The target was a coiled coil domain-containing protein from Marinilabiliaceae.

Target sequence: MKNKDAYIEKFEAQIKELQADIDKLDAKAKQSEADMKIKYQDELEQLRGKRDQLKGRLTEIKNASDDAWEELKSGAEKAFDDLKNSWKTAMDKFNKE

Starting nanobody, numbered sequentially along the chain: QVQLVESGGGLVQAGDSLRLSCAASGLTFDFYDMGWFRQAPGREREFVASISSSGITSYGTDSVKGRFAISRDNAKNTMYLQMNSLKPEDTAVYYCAADPVFIEPTRARYWGQGTQVTVSS

Here is the predicted structure of the unmutated complex.
Amino acid sequence: MKNKDAYIEKFEAQIKELQADIDKLDAKAKQSEADMKIKYQDELEQLRGKRDQLKGRLTEIKNASDDAWEELKSGAEKAFDDLKNSWKTAMDKFNKE
Amino acid sequence: QVQLVESGGGLVQAGDSLRLSCAASGLTFDFYDMGWFRQAPGREREFVASISSSGITSYGTDSVKGRFAISRDNAKNTMYLQMNSLKPEDTAVYYCAADPVFIEPTRARYWGQGTQVTVSS
């Protein structure tokens, strides 16, 4: 019980911090020229997809029984890695402008 | 800076309807799960309803389910709570909340100031 909630809380905190960075990037992109806005919007939508996959994995863990949830860890960890990689890709593209 | 601003509260009689609105700014609204909470005097804050960034809804109790309907309009950065068949027990301050991850609703990152709903018998 405590270990499951702590596990979920760890990833919740990481999603919240990443989302704050996404919000800042979105605000900067909205101040950009139109063709750059389109590029930023494409990257933001990719990030949304990966974040939503992680949210789904964490929801499965929350709803799983105490005996079964540890088997779901690898899926959440892969989804988080995918999200981190997408963020790195987006930031590399944004920084090359 | 993020702002959540509730409106639509007031004094009504039992059986009446109200619609609450929550206008959001300073965030990428489409990415956020949104929710309504309420707190009556002397009681703990209670989860009322949530709507995910993809439109999936959830309700806190059976007495709320069927009477209240949560919705969102992403074009207007606004969430709504339609409250029908109001009862004196619904009297509370209603709070808007936003979080990218509404897995544990009480840990929502952003909160509004609240709007008072009072239902007289």
């Amino acid at each position: 019980m405590k270990n499951k909630d702590a596990y979920i809380e760890k990833f919740e905190a990481q999603i919240k911090e990443l989302q704050a960075d996404i919000d800042k990037l979105d605000a900067k992109a909205k101040q950009s020229e139109a063709d750059m806005k389109i590029k930023y919007q494409d990257e933001l939508e990719q990030l949304r997809g990966k974040r939503d996959q992680l949210k789904g994995r964490l929801t499965e863990i929350k709803n799983a029984s105490d005996d079964a949830w540890e088997e779901l860890k690898s899926g959440a960890e892969k989804a988080f890695d995918d999200l981190k990689n997408s963020w790195k890709t987006a930031m590399d593209k944004f920084n090359k402008e | 800076q993020v702002q959540l601003v509730e409106s639509g509260g007031g004094l009504v009689q039992a059986g009446d309807s109200l619609r609450l609105s929550c206008a959001a700014s300073g965030l990428t609204f489409d990415f956020y799960d949104m929710g309504w909470f309420r707190q009556a005097p002397g009681r703990e804050r209670e989860f009322v309803a949530s709507i995910s960034s993809s439109g999936i809804t959830s309700y806190g109790t059976d007495s709320v389910k069927g009477r209240f309907a949560i919705s969102r309009d992403n074009a207007k950065n606004t969430m709504y709570l339609q409250m029908n068949s109001l009862k004196p027990e619904d009297t509370a301050v209603y709070y808007c909340a936003a979080d990218p991850v509404f897995i544990e609703p009480t840990r929502a990152r952003y909160w509004g100031q609240g709007t008072q709903v009072t239902v007289s018998s």

All structures and binding effects here were computed, and none should be taken as an experimental measurement.

## Step 1: Arg109 to Asp

The binder's Arg109, in CDR3, hydrogen-bonded to the backbone of target Lys16. Changing it to Asp was expected to improve binding, and the variant became the parent sequence. Asp109 lay against Lys16 and formed a salt bridge with it, so the gain probably came from giving that lysine an opposite charge in place of a like one.

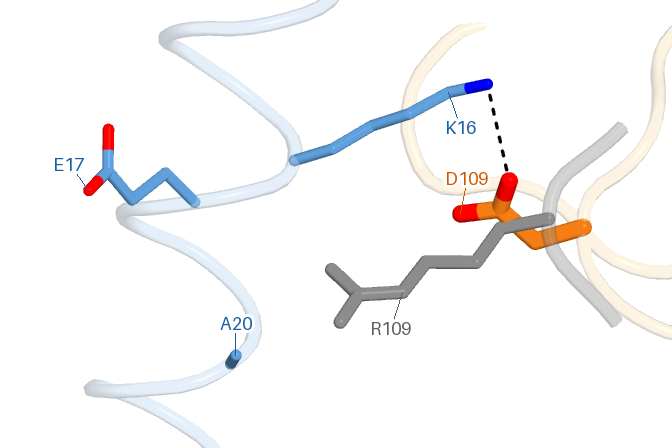
Arg109 to Asp near target Lys16, Glu17 and Ala20, with the old side chain gray, the new one orange and target residues blue. Dashes in these pictures mark polar contacts in a single prediction; the text goes by what most predictions agree on, which may be fewer bonds.

## Step 2: Thr28 to Ala

In CDR1, Thr28 hydrogen-bonded to target Asp23 and Asp26. When Ala was introduced, predicted binding held steady, and the parent sequence stayed. Ala28 kept the backbone hydrogen bond to Asp23 and still touched Asp26, suggesting that the hydroxyl was dispensable.

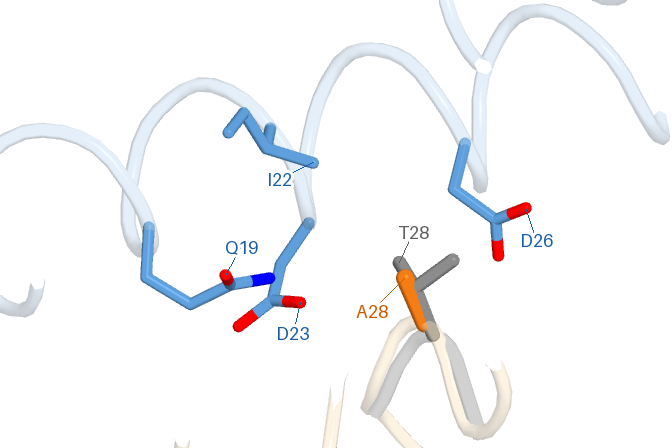
Thr28 to Ala beside target Asp23 and Asp26.

## Step 3: Tyr32 to Ala

Tyr32, also in CDR1, rested against target Gln19 and Asp23 and hydrogen-bonded to the latter. With Ala there, predicted affinity decreased sharply, and Tyr was retained. The variant had no reliable placement on the target, presumably because a methyl group could replace neither the ring's surface nor its hydroxyl.

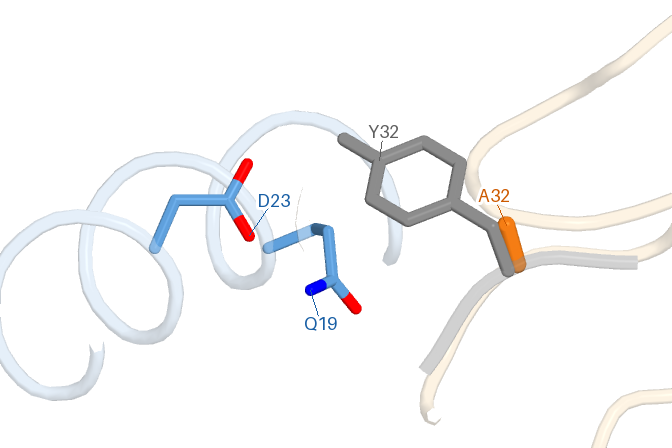
Tyr32 to Ala beside target Gln19 and Asp23.

## Step 4: Phe31 to Ile

Phe31 of CDR1 nestled among target Gln19, Ile22, Leu44, Leu47, Arg48 and Arg51, with its backbone bonded to Arg51. It was changed to Ile. What followed was severe impairment of modelled binding, with no convincing complex, so Phe stayed. Ile is hydrophobic too, but its shorter, branched shape probably could not fill this patch between helices.

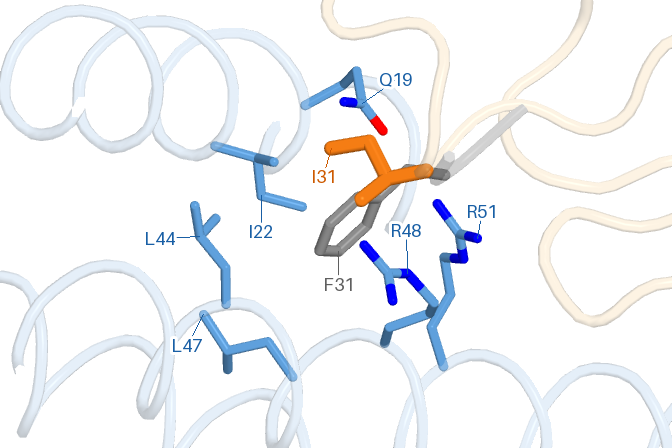
Phe31 to Ile among target Gln19, Ile22, Leu44, Leu47, Arg48 and Arg51.

## Step 5: Asp99 to Tyr and Arg107 to Tyr

Both CDR3 residues formed salt bridges, Asp99 with target Lys16 and Arg107 with target Glu9 and Glu12. Predicted affinity for the double Tyr variant went down, and it was dropped. Tyr99 only grazed target Arg51, while Tyr107 found no lasting partner. The rings seemed to offer little in return, though neither could be blamed individually.

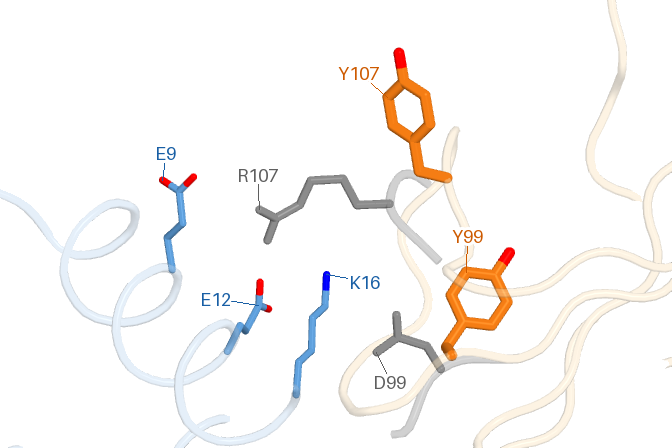
Asp99 to Tyr and Arg107 to Tyr near target Glu9, Glu12 and Lys16.

## Step 6: Ser53 to Lys

Ser53 in CDR2 hydrogen-bonded to target Arg51 and Asp52, and through a backbone bond to Arg48. Substituting Lys was expected to weaken binding greatly, so Ser was kept. No dependable binding geometry emerged. A long, positive side chain was probably both crowded and repelled among those arginines.

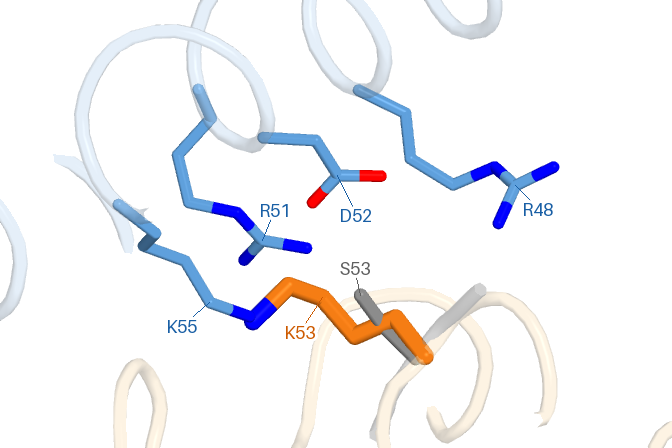
Ser53 to Lys, overlaid on the parent's pose, with target Arg48, Arg51, Asp52 and Lys55.

## Step 7: Asp99 to Thr and Arg107 to Asn

Asp99 still paired with target Lys16, and Arg107 with target Glu9 and Glu12. When Thr and Asn respectively were introduced, modelled binding improved, and this became the parent sequence. Thr99 just brushed Lys16, Asn107 made no consistent contact, and the binder's Glu104 settled against target Lys62. The contacts did not explain the gain. Since the salt bridges were lost both here and in step 5, small polar residues may simply have suited the loop better than bulky rings.

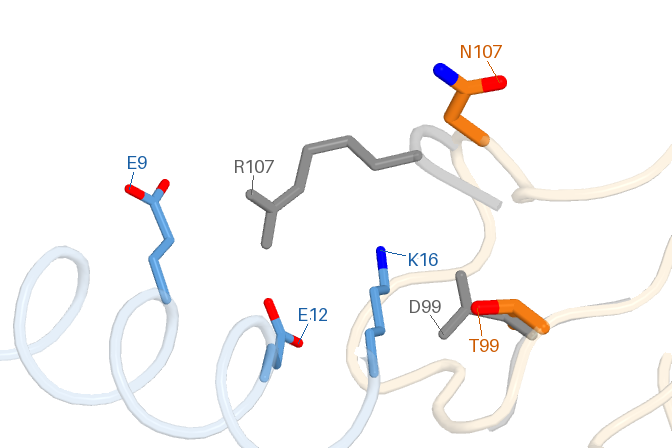
Asp99 to Thr and Arg107 to Asn near target Glu9, Glu12 and Lys16.

## Step 8: Asp109 to Glu

Asp109 lay against target Lys16 and formed a salt bridge with it. With Glu in its place, predicted affinity decreased, so Asp remained. The bridge survived, but the close packing did not, and the binder shifted. Its Asp30 gained a salt bridge to target Arg48, while its Asp33 lost one to target Lys55. The extra methylene may have preserved the charge pair at the expense of the overall fit.

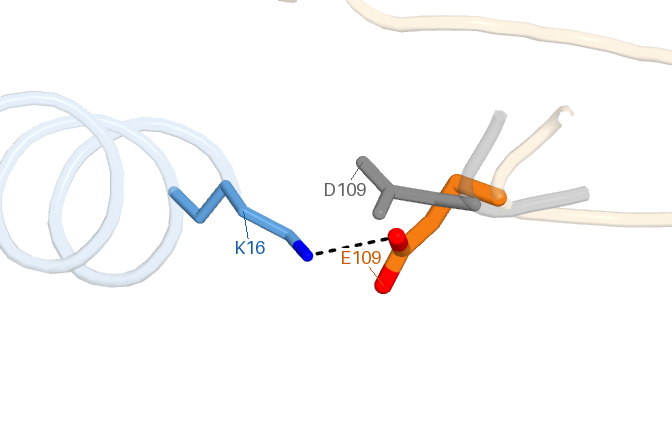
Asp109 to Glu beside target Lys16.

## Step 9: Ile103 to Thr

Ile103 in CDR3 leaned on target Ile8, Glu12 and Lys62. It was replaced by Thr. The computed result was a large impairment of binding, without a trustworthy complex, and Ile was kept. The smaller, more polar Thr may have lost nonpolar contact or changed how the loop folded.

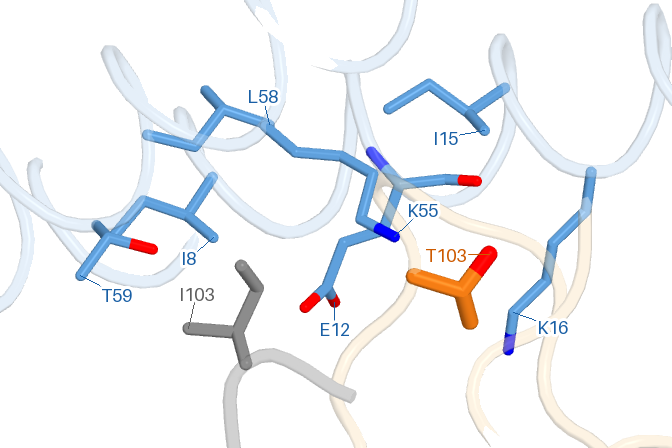
Ile103 to Thr, overlaid on the parent's pose, near target Ile8, Glu12, Ile15 and Leu58.

## Step 10: Phe31 to Ile and Ser54 to Pro

Phe31 filled the patch around target Ile22, Leu44 and Leu47, whereas Ser54 in CDR2 only skimmed target Asp52. Predicted affinity for the Ile and Pro variant went down steeply, leaving the parent sequence unchanged. Its position on the target was uncertain. Ile31 alone had done similar damage in step 4, so little could be learned about Pro54 except that it offered no rescue.

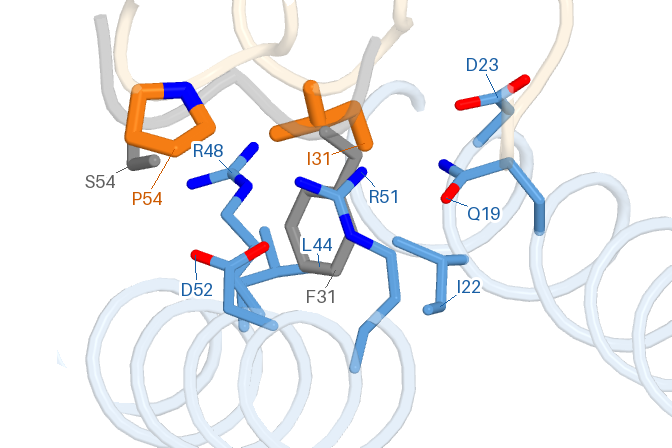
Phe31 to Ile and Ser54 to Pro near target Ile22, Leu44, Arg48, Arg51 and Asp52.

## Step 11: Asp33 to Gln

Asp33 in CDR1 formed a salt bridge with target Lys55. Changing it to Gln was expected to weaken binding severely, and Asp stayed. The variant could not be placed with confidence. Gln can hydrogen-bond but is longer and neutral, which suggested that Lys55 needed a short, charged partner.

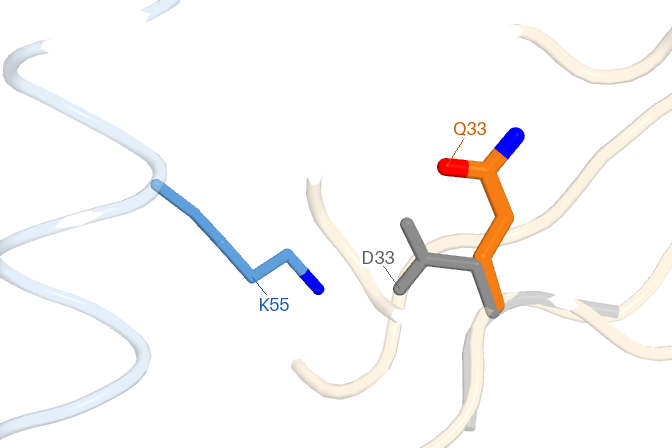
Asp33 to Gln, overlaid on the parent's pose, beside target Lys55.

## Step 12: Pro105 to Asp

Pro105 in CDR3 had no persistent contact with the target. When Asp was introduced, predicted binding improved, giving a new parent sequence. Asp105 made no lasting contact either, but its neighbors rearranged. The binder's Val101 regained target Ile15 and formed a backbone hydrogen bond with target Lys55, while Phe102 took over its packing against that lysine. The benefit was probably indirect, perhaps because removing proline let the loop settle differently.

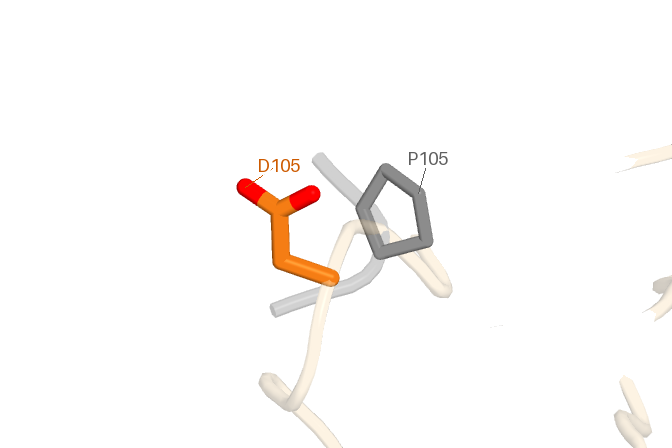
Pro105 to Asp, with no target residue close enough to be drawn.

## Step 13: Pro100 to Arg

Pro100 in CDR3 sat against target Lys16 and Gln19, with a backbone hydrogen bond to target Arg51. With Arg there, predicted affinity decreased drastically, so Pro was retained. No credible complex was found. Arg probably sacrificed a compact, rigid fit and brought positive charge close to Lys16.

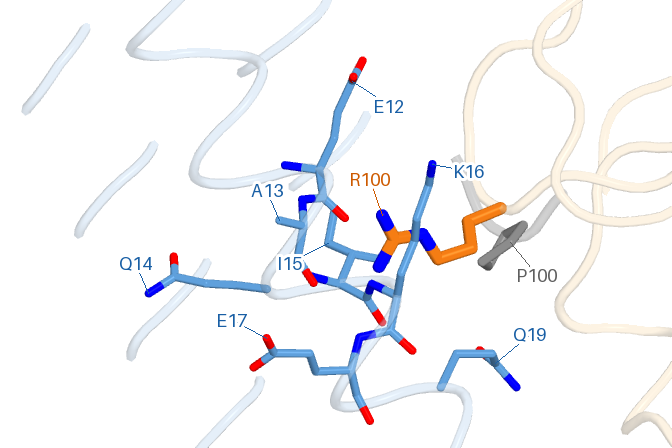
Pro100 to Arg, overlaid on the parent's pose, near target Ile15, Lys16 and Gln19.

## Step 14: Pro100 to Asp and Val101 to Asn

Next to Pro100 and its contacts with target Lys16 and Gln19, Val101 covered target Glu12, Ile15 and Lys16. They were changed to Asp and Asn respectively. What followed was a major loss of modelled binding, with no well-defined pose, and the pair was discarded. The effects could not be separated, but since Pro100 had now been replaced by either charge without success, this stretch probably needed compact nonpolar shapes.

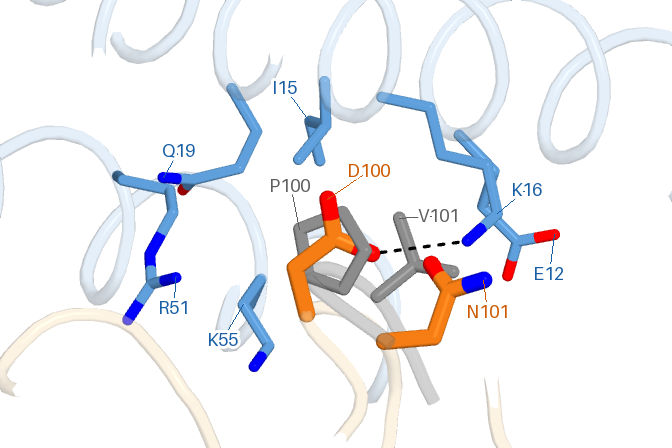
Pro100 to Asp and Val101 to Asn near target Glu12, Ile15, Lys16 and Gln19.

## Step 15: Thr28 to Val

Thr28 hydrogen-bonded to target Asp23 and touched target Asp26. Predicted affinity for the Val variant stayed about the same, and the parent sequence stood. Val28 kept the backbone bond and the Asp26 contact and also reached target Leu44, apparently to no net advantage.

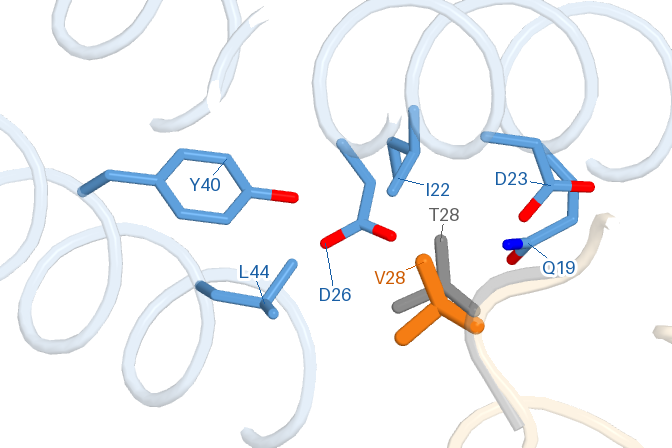
Thr28 to Val near target Asp23, Asp26 and Leu44.

## Step 16: Asp33 to Leu and Ser53 to Asn

Asp33 paired with target Lys55, and Ser53 hydrogen-bonded to target Arg48 and Arg51. Substituting Leu and Asn respectively was expected to weaken binding greatly, and neither was adopted. The model found no reliable arrangement. Losing the charge might have been enough, as in step 11, though the larger Asn53 could also have contributed.

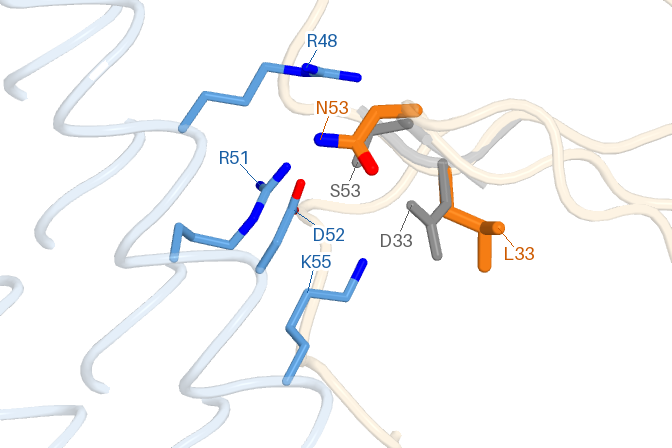
Asp33 to Leu and Ser53 to Asn, overlaid on the parent's pose, with target Arg48, Arg51, Asp52 and Lys55.

## Step 17: Thr28 to Ser

Thr28 again started out bonded to target Asp23 and touching target Asp26. When Ser was introduced, computed binding held steady, so Thr stayed. Ser28 hydrogen-bonded to Asp26 and, like Ala and Val, preserved the backbone bond to Asp23, which likely explained this position's tolerance.

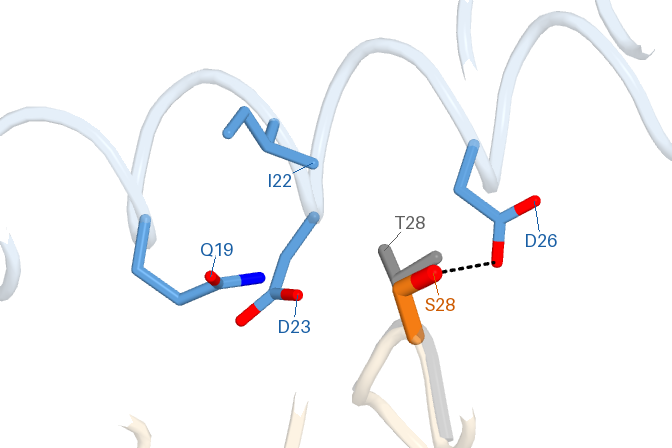
Thr28 to Ser beside target Asp23 and Asp26.

## The resulting design

The best design came from step 12 and carried Asp99 to Thr, Pro105 to Asp, Arg107 to Asn and Arg109 to Asp. It was predicted to bind far better than the starting nanobody, with a confidently modelled interface.

Final sequence: QVQLVESGGGLVQAGDSLRLSCAASGLTFDFYDMGWFRQAPGREREFVASISSSGITSYGTDSVKGRFAISRDNAKNTMYLQMNSLKPEDTAVYYCAATPVFIEDTNADYWGQGTQVTVSS

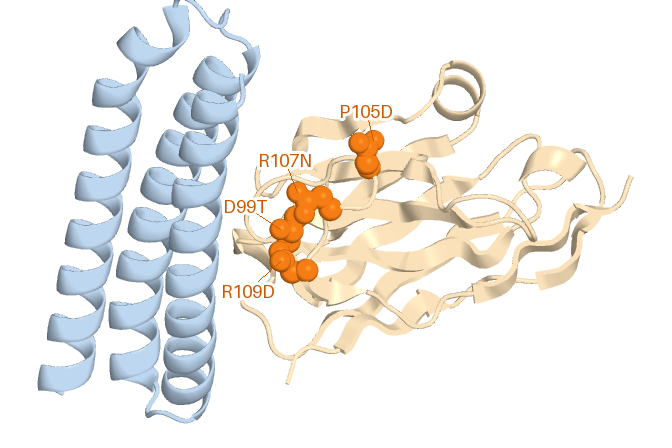
The whole final complex, with the target pale blue, the binder pale orange and side chains that differ from the start as orange spheres.

## What this target wants

The predictions favored aromatic residues in CDR1: Phe31 in the patch around target Ile22, Leu44 and Leu47, and Tyr32 against target Gln19 and Asp23. They also favored short acids facing the target's lysines, Asp33 at Lys55 and Asp109 at Lys16, along with a small Ser53 beside target Arg48 and Arg51.

In CDR3, nonpolar Pro100 and Val101 covered the region around target Ile15 and Lys16, and Phe102, which was never varied, lay on target Lys55, Leu58 and Lys62. Ile was preferred to Thr at binder position 103, although it had no steady target contact in the final model. Small polar residues suited positions 99, 105 and 107, probably indirectly, and position 28 accepted every small side chain tried.

The predictions argued against shrinking the aromatics at 31 and 32, neutralizing Asp33, lengthening Asp109, pairing tyrosines at 99 and 107, or bringing positive charge to positions 53, 100 or 109.